The target is methylated-DNA--protein-cysteine methyltransferase from Bacillales.

Target sequence: MEFEIIYWSLLEHEGWNLYLAATAKGLCFVGSQNQPFEELSLWAEKHFPGSTLIQNNEKLQLYVEELMEYFQGKRRTFTIPSDYHGTAFQVAVWKALCEIPYGETKSYSDIANHIQKPAAVRAVGTAIGANPVLITVPCHRVIGKNGKLTGFRGGLEMKKRLLELERESMSVTT

Starting nanobody, numbered sequentially along the chain: QVQLQESGGGLVQAGGSLRLSCAASGNPFDLRYMGWYRQAPGKEREFVAAIFVRGLKIYADSVKGRFTISRDNAKNTVYLQMNSLKPEDTAVYYCASAFGKYWGQGTQVTVSS

Folding the sequences together gives this model.
């Protein structure tokens, strides 16, 4: 029984439009580009029944600042705490994603090998697609073995945009 | 179809309390999200609070800490407890479901100074 207050804010920055949410323990949700508030509220209803969503820009300020720096190409790693909500398998996958360096990509098989479950590639793909914390858990950095973009909760356009942002930042001295 | 019937509106002095009820019937899928909106004279309808069937609650910033939303799933009824009322809370309060797809007829709340 987890009755919590979940604080949220809308990040609007240079064409990025994302809902963010955090518990007292850290960032628990980063939404898809240009999706309505309902993406967050339906997710929260499923994972935090009985809790309360409250808009609070001050509580989310540090998370928003780091994401804005990321979008500007000025931040390559995040220091903000995360509060992962998922099965033990999902959390293991999401933590493995966080080890993919900025500007690099890995295959689904690479992630399965990393968590020492090489036979679980399909299950890894499902867990990657269930990532509730887009960008800071960098599921956009996982691609198919032939370079094909697949399996991204925020849609392929958002995934492509994130990959391009990172590639362009790596080619420019800041 | 969804039917929503508000009750409990009225006249109250500033600082007072009022409890609204919304009895609902219809497709359970459309009743998973129920809430309250309000419309003051000459203003746009604005969100007040909502509650999901599993108990997730959402409040507008202007009412948090003063209003409490709850629901009785067995009766398909949603309640809005309004405390510490201010004159700016004066409005017609509408029950809504399915993210504003279905609406009740509204109940008047008037807060006198």

All structures and outcomes here were computed, not measured, with each design judged at its predicted interface.

The first design made G55D/Y59F in the binder's CDR2, where G55 had grazed target E45, G50 and S51, and Y59 had rested on target T52. Think of the pair as a large downgrade to predicted binding. No reliable pose emerged. Aspartate may have been repelled by E45 or lacked glycine's flexibility, though Y59F could also have contributed.

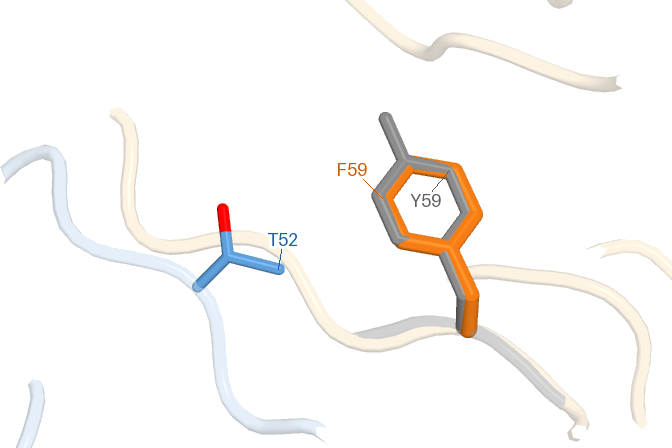
Y59F on the earlier pose beside target T52, with the old side chain gray, the new one orange and target residues blue. These views use one predicted model apiece and draw its polar contacts as dashes; the discussion ignores those that don't recur across predictions.

F52Y/R54W/F99I changed three contacts. In CDR2, F52 had lain against target S41, L42 and E45, while R54 had touched target E45 and P49 and hydrogen-bonded to E45, K46 and G50. In CDR3, F99 had met target E38 and L42. The predicted change in binding was a steep decrease. The complex became uncertain, perhaps because tryptophan could not replace arginine beside the acidic E45.

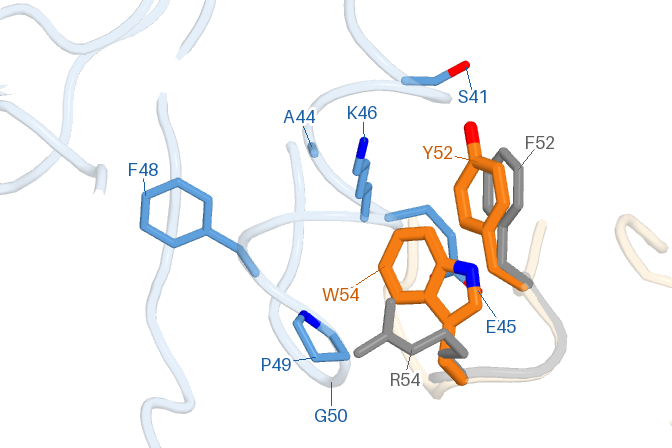
R54W/F52Y on the earlier pose, near target S41, E45, K46 and P49.

G55E/L56I altered the CDR2 glycine and its neighbor L56, which had nestled among target S41, A44, E45, S51 and L53, its backbone bonding to E45. Relative to the running best, this was a far poorer predicted binder. It found no convincing placement. Isoleucine branches closer to the backbone and may have fitted badly, while glutamate added negative charge near E45.

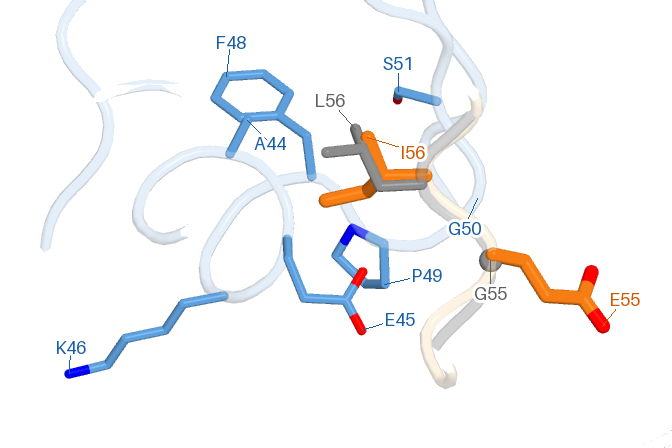
L56I/G55E on the earlier pose, near target A44, E45, G50 and S51.

F52Y/Y59V replaced the binder rings that had covered target S41, L42 and E45 and, separately, T52. The effect on computed binding was positive, and this became the running best. Y52 kept its packing and added a hydrogen bond to S41, presumably through its hydroxyl. V59 still touched T52 and gained a backbone hydrogen bond with target L53. Either addition could explain the gain.

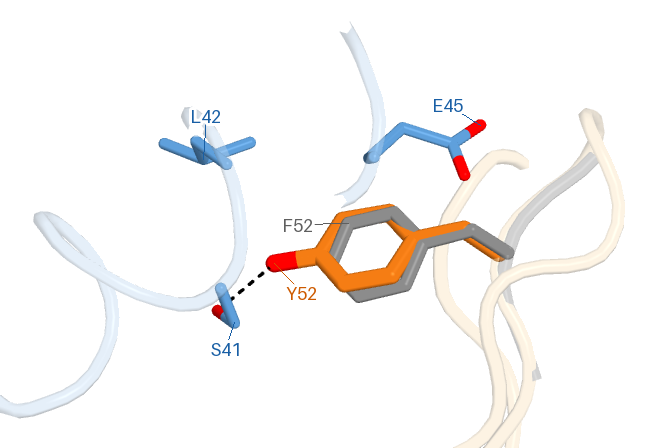
F52Y beside target S41, L42 and E45.

R54H/F99H came next. In the running best, R54 had contacted target E45 and P49, and F99 target E38. Think of these histidines as a major setback for modelled binding. No dependable pose remained. Histidine is shorter than arginine, mostly uncharged and more polar than phenylalanine, so it may have been a weak substitute at either site.

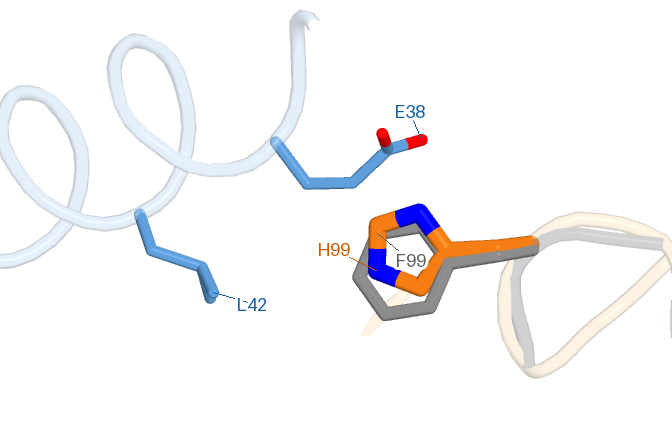
F99H on the earlier pose, near target E38 and L42.

I58H/F99Y changed the CDR2 isoleucine that had sat against target F37 and L53, along with the CDR3 ring beside target E38. Predicted binding fell sharply. The binder could not be placed with confidence. Both mutations added polarity, which seemed especially ill-suited to the hydrophobic patch under I58.

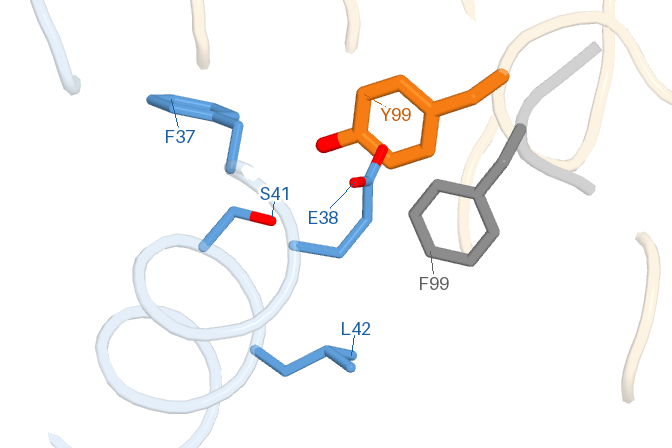
F99Y on the earlier pose, near target F37, E38, S41 and L42.

V53H/I58Y enlarged two CDR2 residues: V53, which had only brushed target E45, and I58, on target F37 and L53. Against the running best, the result was a much weaker predicted binder. Its pose was unresolved. Tyrosine may have crowded the patch, or histidine may have disturbed the loop.

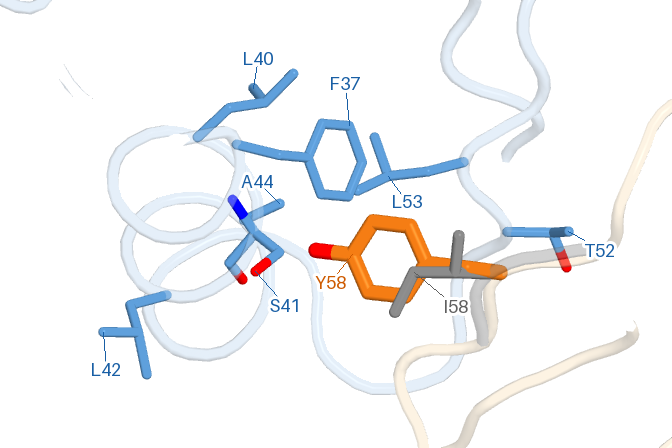
I58Y on the earlier pose, near target F37, S41 and L53.

Y52K/R54Y swapped the places of an aromatic ring and a positive charge. Y52 had packed along the target helix and bonded to its S41, and R54 had met target E45 and P49. The modelled effect on binding was strongly negative. No credible complex formed, suggesting that lysine near E45 could not make up for the lost ring, the lost arginine or both.

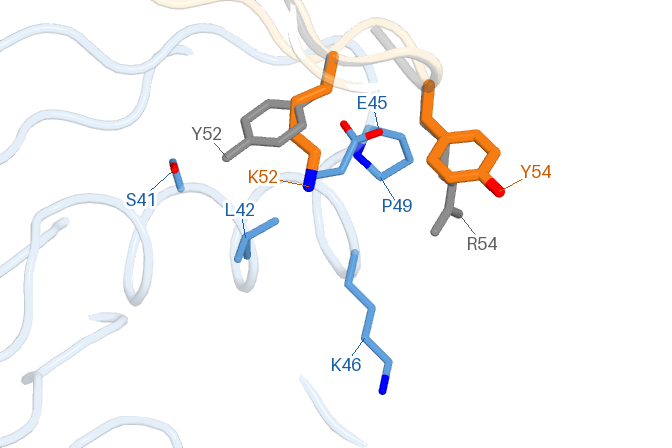
Y52K/R54Y on the earlier pose, near target S41, L42, E45 and P49.

R54V/I58M put hydrophobic replacements at the binder's contacts with target E45 and P49 and with target F37 and L53, respectively. Think of them as a severe downgrade to expected binding. The placement was unreliable. Methionine preserved the nonpolar character at 58, so shape may have mattered there, unless the branched valine at 54 was responsible.

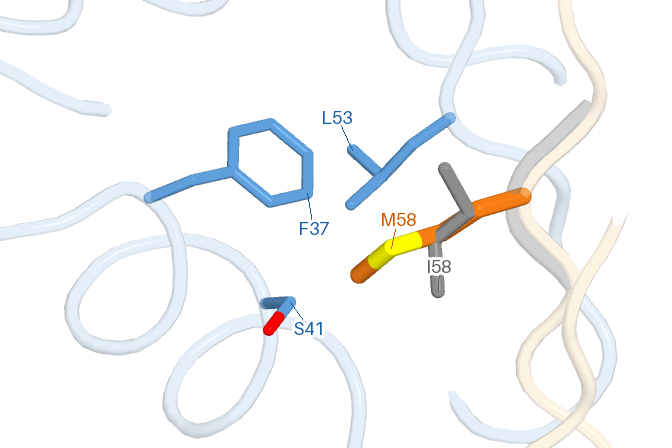
I58M on the earlier pose, near target F37, S41 and L53.

G55S/L56D/I58K changed the glycine near target G50 and the two CDR2 side chains that had shared target L53. The computed change in binding was a large decrease. No trustworthy pose was found. Burying charges where leucine and isoleucine had packed was probably costly, and serine may have constrained the turn.

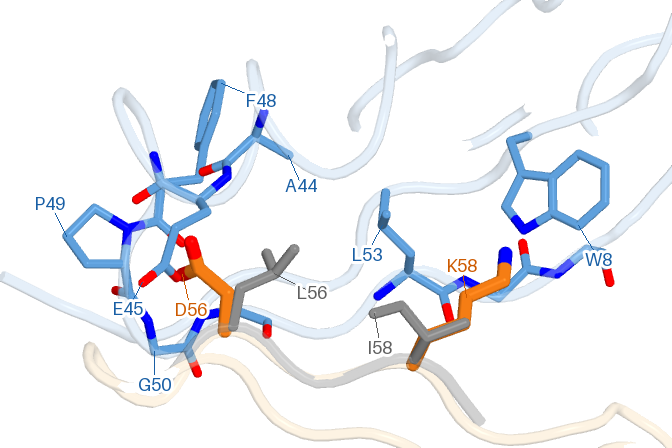
L56D/I58K on the earlier pose, near target A44, E45, S51 and L53.

R32K/V59L paired a CDR1 position that had no persistent target contact with V59, which had touched target T52 and bonded to the backbone of target L53. Relative to the running best, this was a better predicted binder, and both mutations were kept. L59 made the same contacts and K32 stayed clear of the target, so the contacts did not explain the gain. The longer leucine may have packed more snugly.

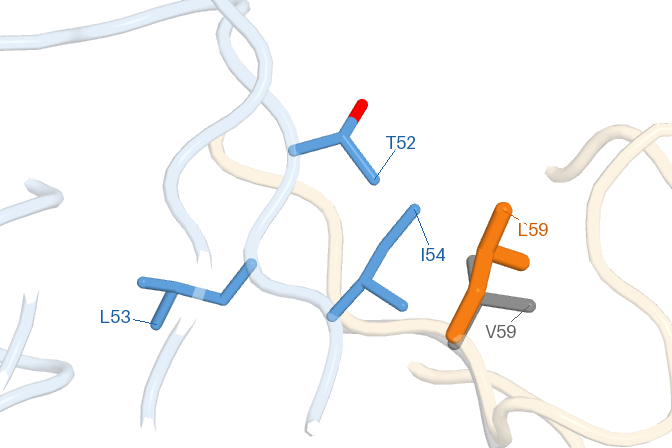
V59L beside target T52, L53 and I54.

F29E/Y33L/K57R changed two CDR1 residues without steady target contacts, plus K57 in CDR2. That lysine had rested on target T52, hydrogen-bonded to the backbone of G50, and paired its own backbone with S51 and L53. The effect on predicted binding was positive, and all three were carried forward. R57 preserved those contacts, while E29 and L33 made no lasting ones. Elsewhere, F99 gained target F37 and L56 lost its backbone bond to target E45. A subtle reseating may have helped, but no single mutation could be credited.

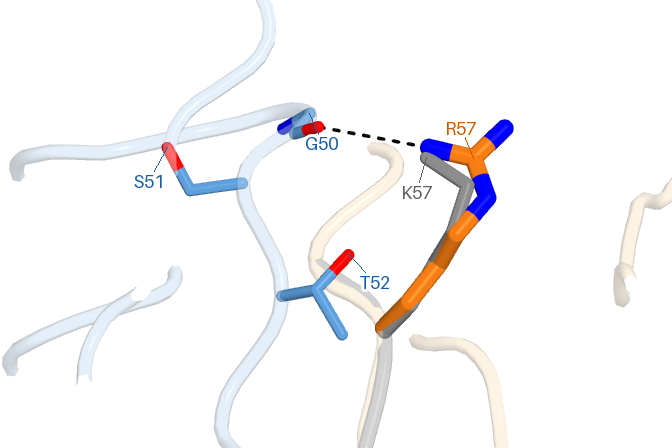
K57R beside target G50, S51 and T52.

R54A/R57L removed two CDR2 arginines, the first of which had contacted target E45 and the second G50 through L53. Think of this as a downgrade to modelled binding. A54 retained both the packing and the backbone bond to E45. L57 retained the backbone pairing and T52 contact but lost the hydrogen bond to G50. That missing bond, or less positive charge near the acidic helix, plausibly explained the decline.

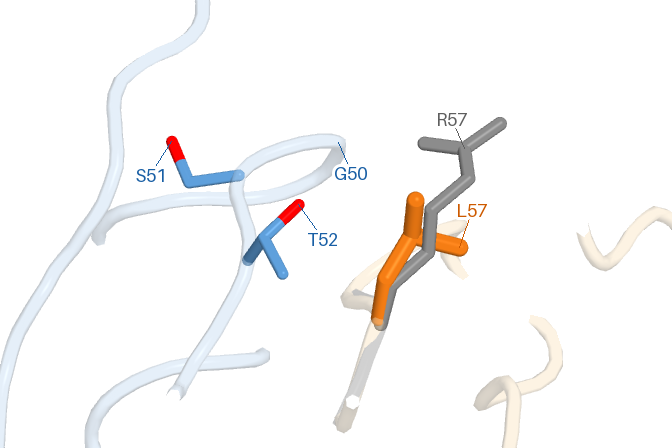
R57L beside target G50, S51 and T52.

G55M/R57W added bulk where binder G55 had skimmed target G50 and S51 and R57 had bonded to both. Computed binding dropped steeply. The pose became uncertain. Tryptophan probably could not reproduce arginine's reach to G50, and methionine may have strained a turn suited to glycine.

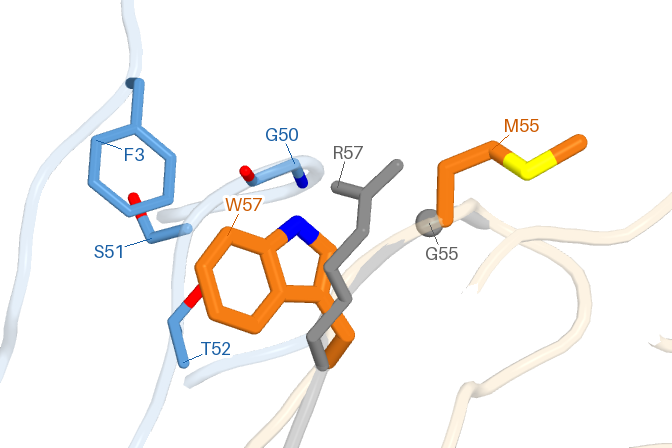
R57W/G55M on the earlier pose, near target G50, S51 and T52.

L56Y/R57Y placed rings where binder L56 had fitted between the target's helix and L53, and where R57 had run along target G50 to L53. Compared with the running best, this was a far poorer predicted binder. No stable placement was apparent. Tyrosine may have been too large for the leucine's niche, disrupting the adjacent backbone pairing.

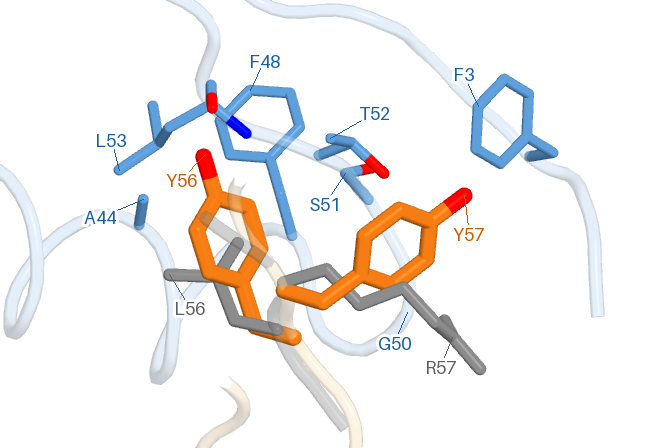
L56Y/R57Y on the earlier pose, near target A44, F48, S51 and L53.

E29L/Y52F/R57K changed a noncontacting CDR1 residue and restored two starting residues, in place of the Y52 and R57 that had bonded to target S41 and G50. The effect on predicted binding was strongly negative. A pose remained, but both bonds vanished, even though lysine had reached G50 in earlier designs. L29 made no steady contact. L56 regained its bond to target E45 but lost S41, and F99 lost target F37. These combined losses likely mattered, though none was isolated.

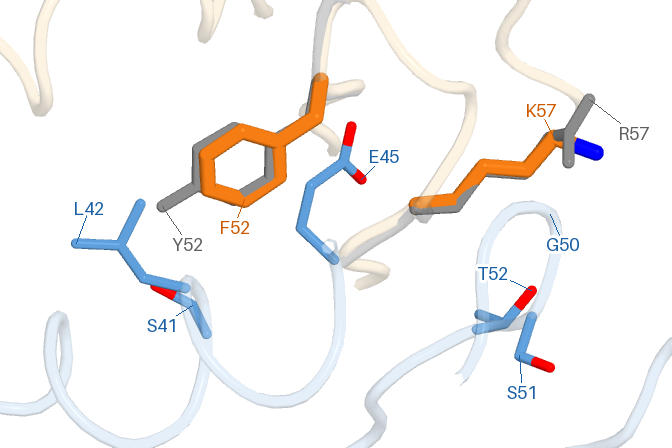
R57K/Y52F beside target S41, L42, E45, G50, S51 and T52.

The best design overall carried F29E/R32K/Y33L/F52Y/K57R/Y59L and was predicted to bind far better than the start, with a confidently modelled interface.

Final sequence: QVQLQESGGGLVQAGGSLRLSCAASGNPEDLKLMGWYRQAPGKEREFVAAIYVRGLRILADSVKGRFTISRDNAKNTVYLQMNSLKPEDTAVYYCASAFGKYWGQGTQVTVSS

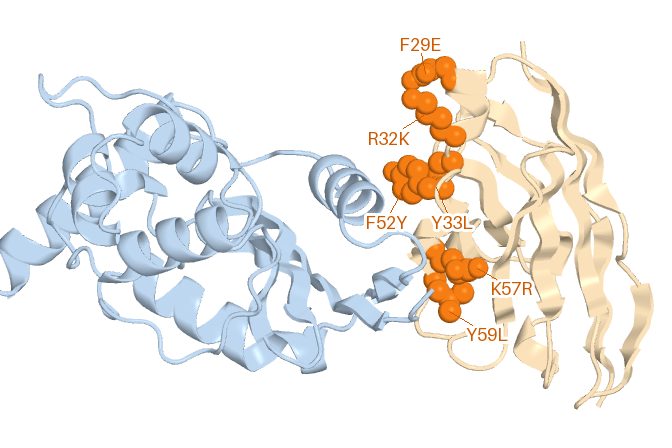
The final complex, with the target pale blue, the binder pale orange and side chains that differ from the start as orange spheres.

The predictions favored an interface carried by CDR2, with the backbone of binder residues 57 and 59 paired against target S51 and L53. They favored tyrosine at binder 52 to cover the helix and bond to S41, leucine at 56 between the helix and L53, and isoleucine at 58 on F37 and L53. Binder 57 did best as arginine, reaching G50, and 59 as leucine, on T52 and I54. Around this core, binder R54 met target E45, F99 covered F37 and E38, framework D61 and K64 touched I54, and K64 bonded to Y7.

The predictions disfavored charges or rings at binder 56 and 58, loss of the hydrogen bonds from 52 and 57, and replacement of G55, R54 or F99. Even designs containing the conservative L56I or I58M fared badly. Every design changed several residues at once, however, so these preferences rest on combinations and remain tentative for any one position.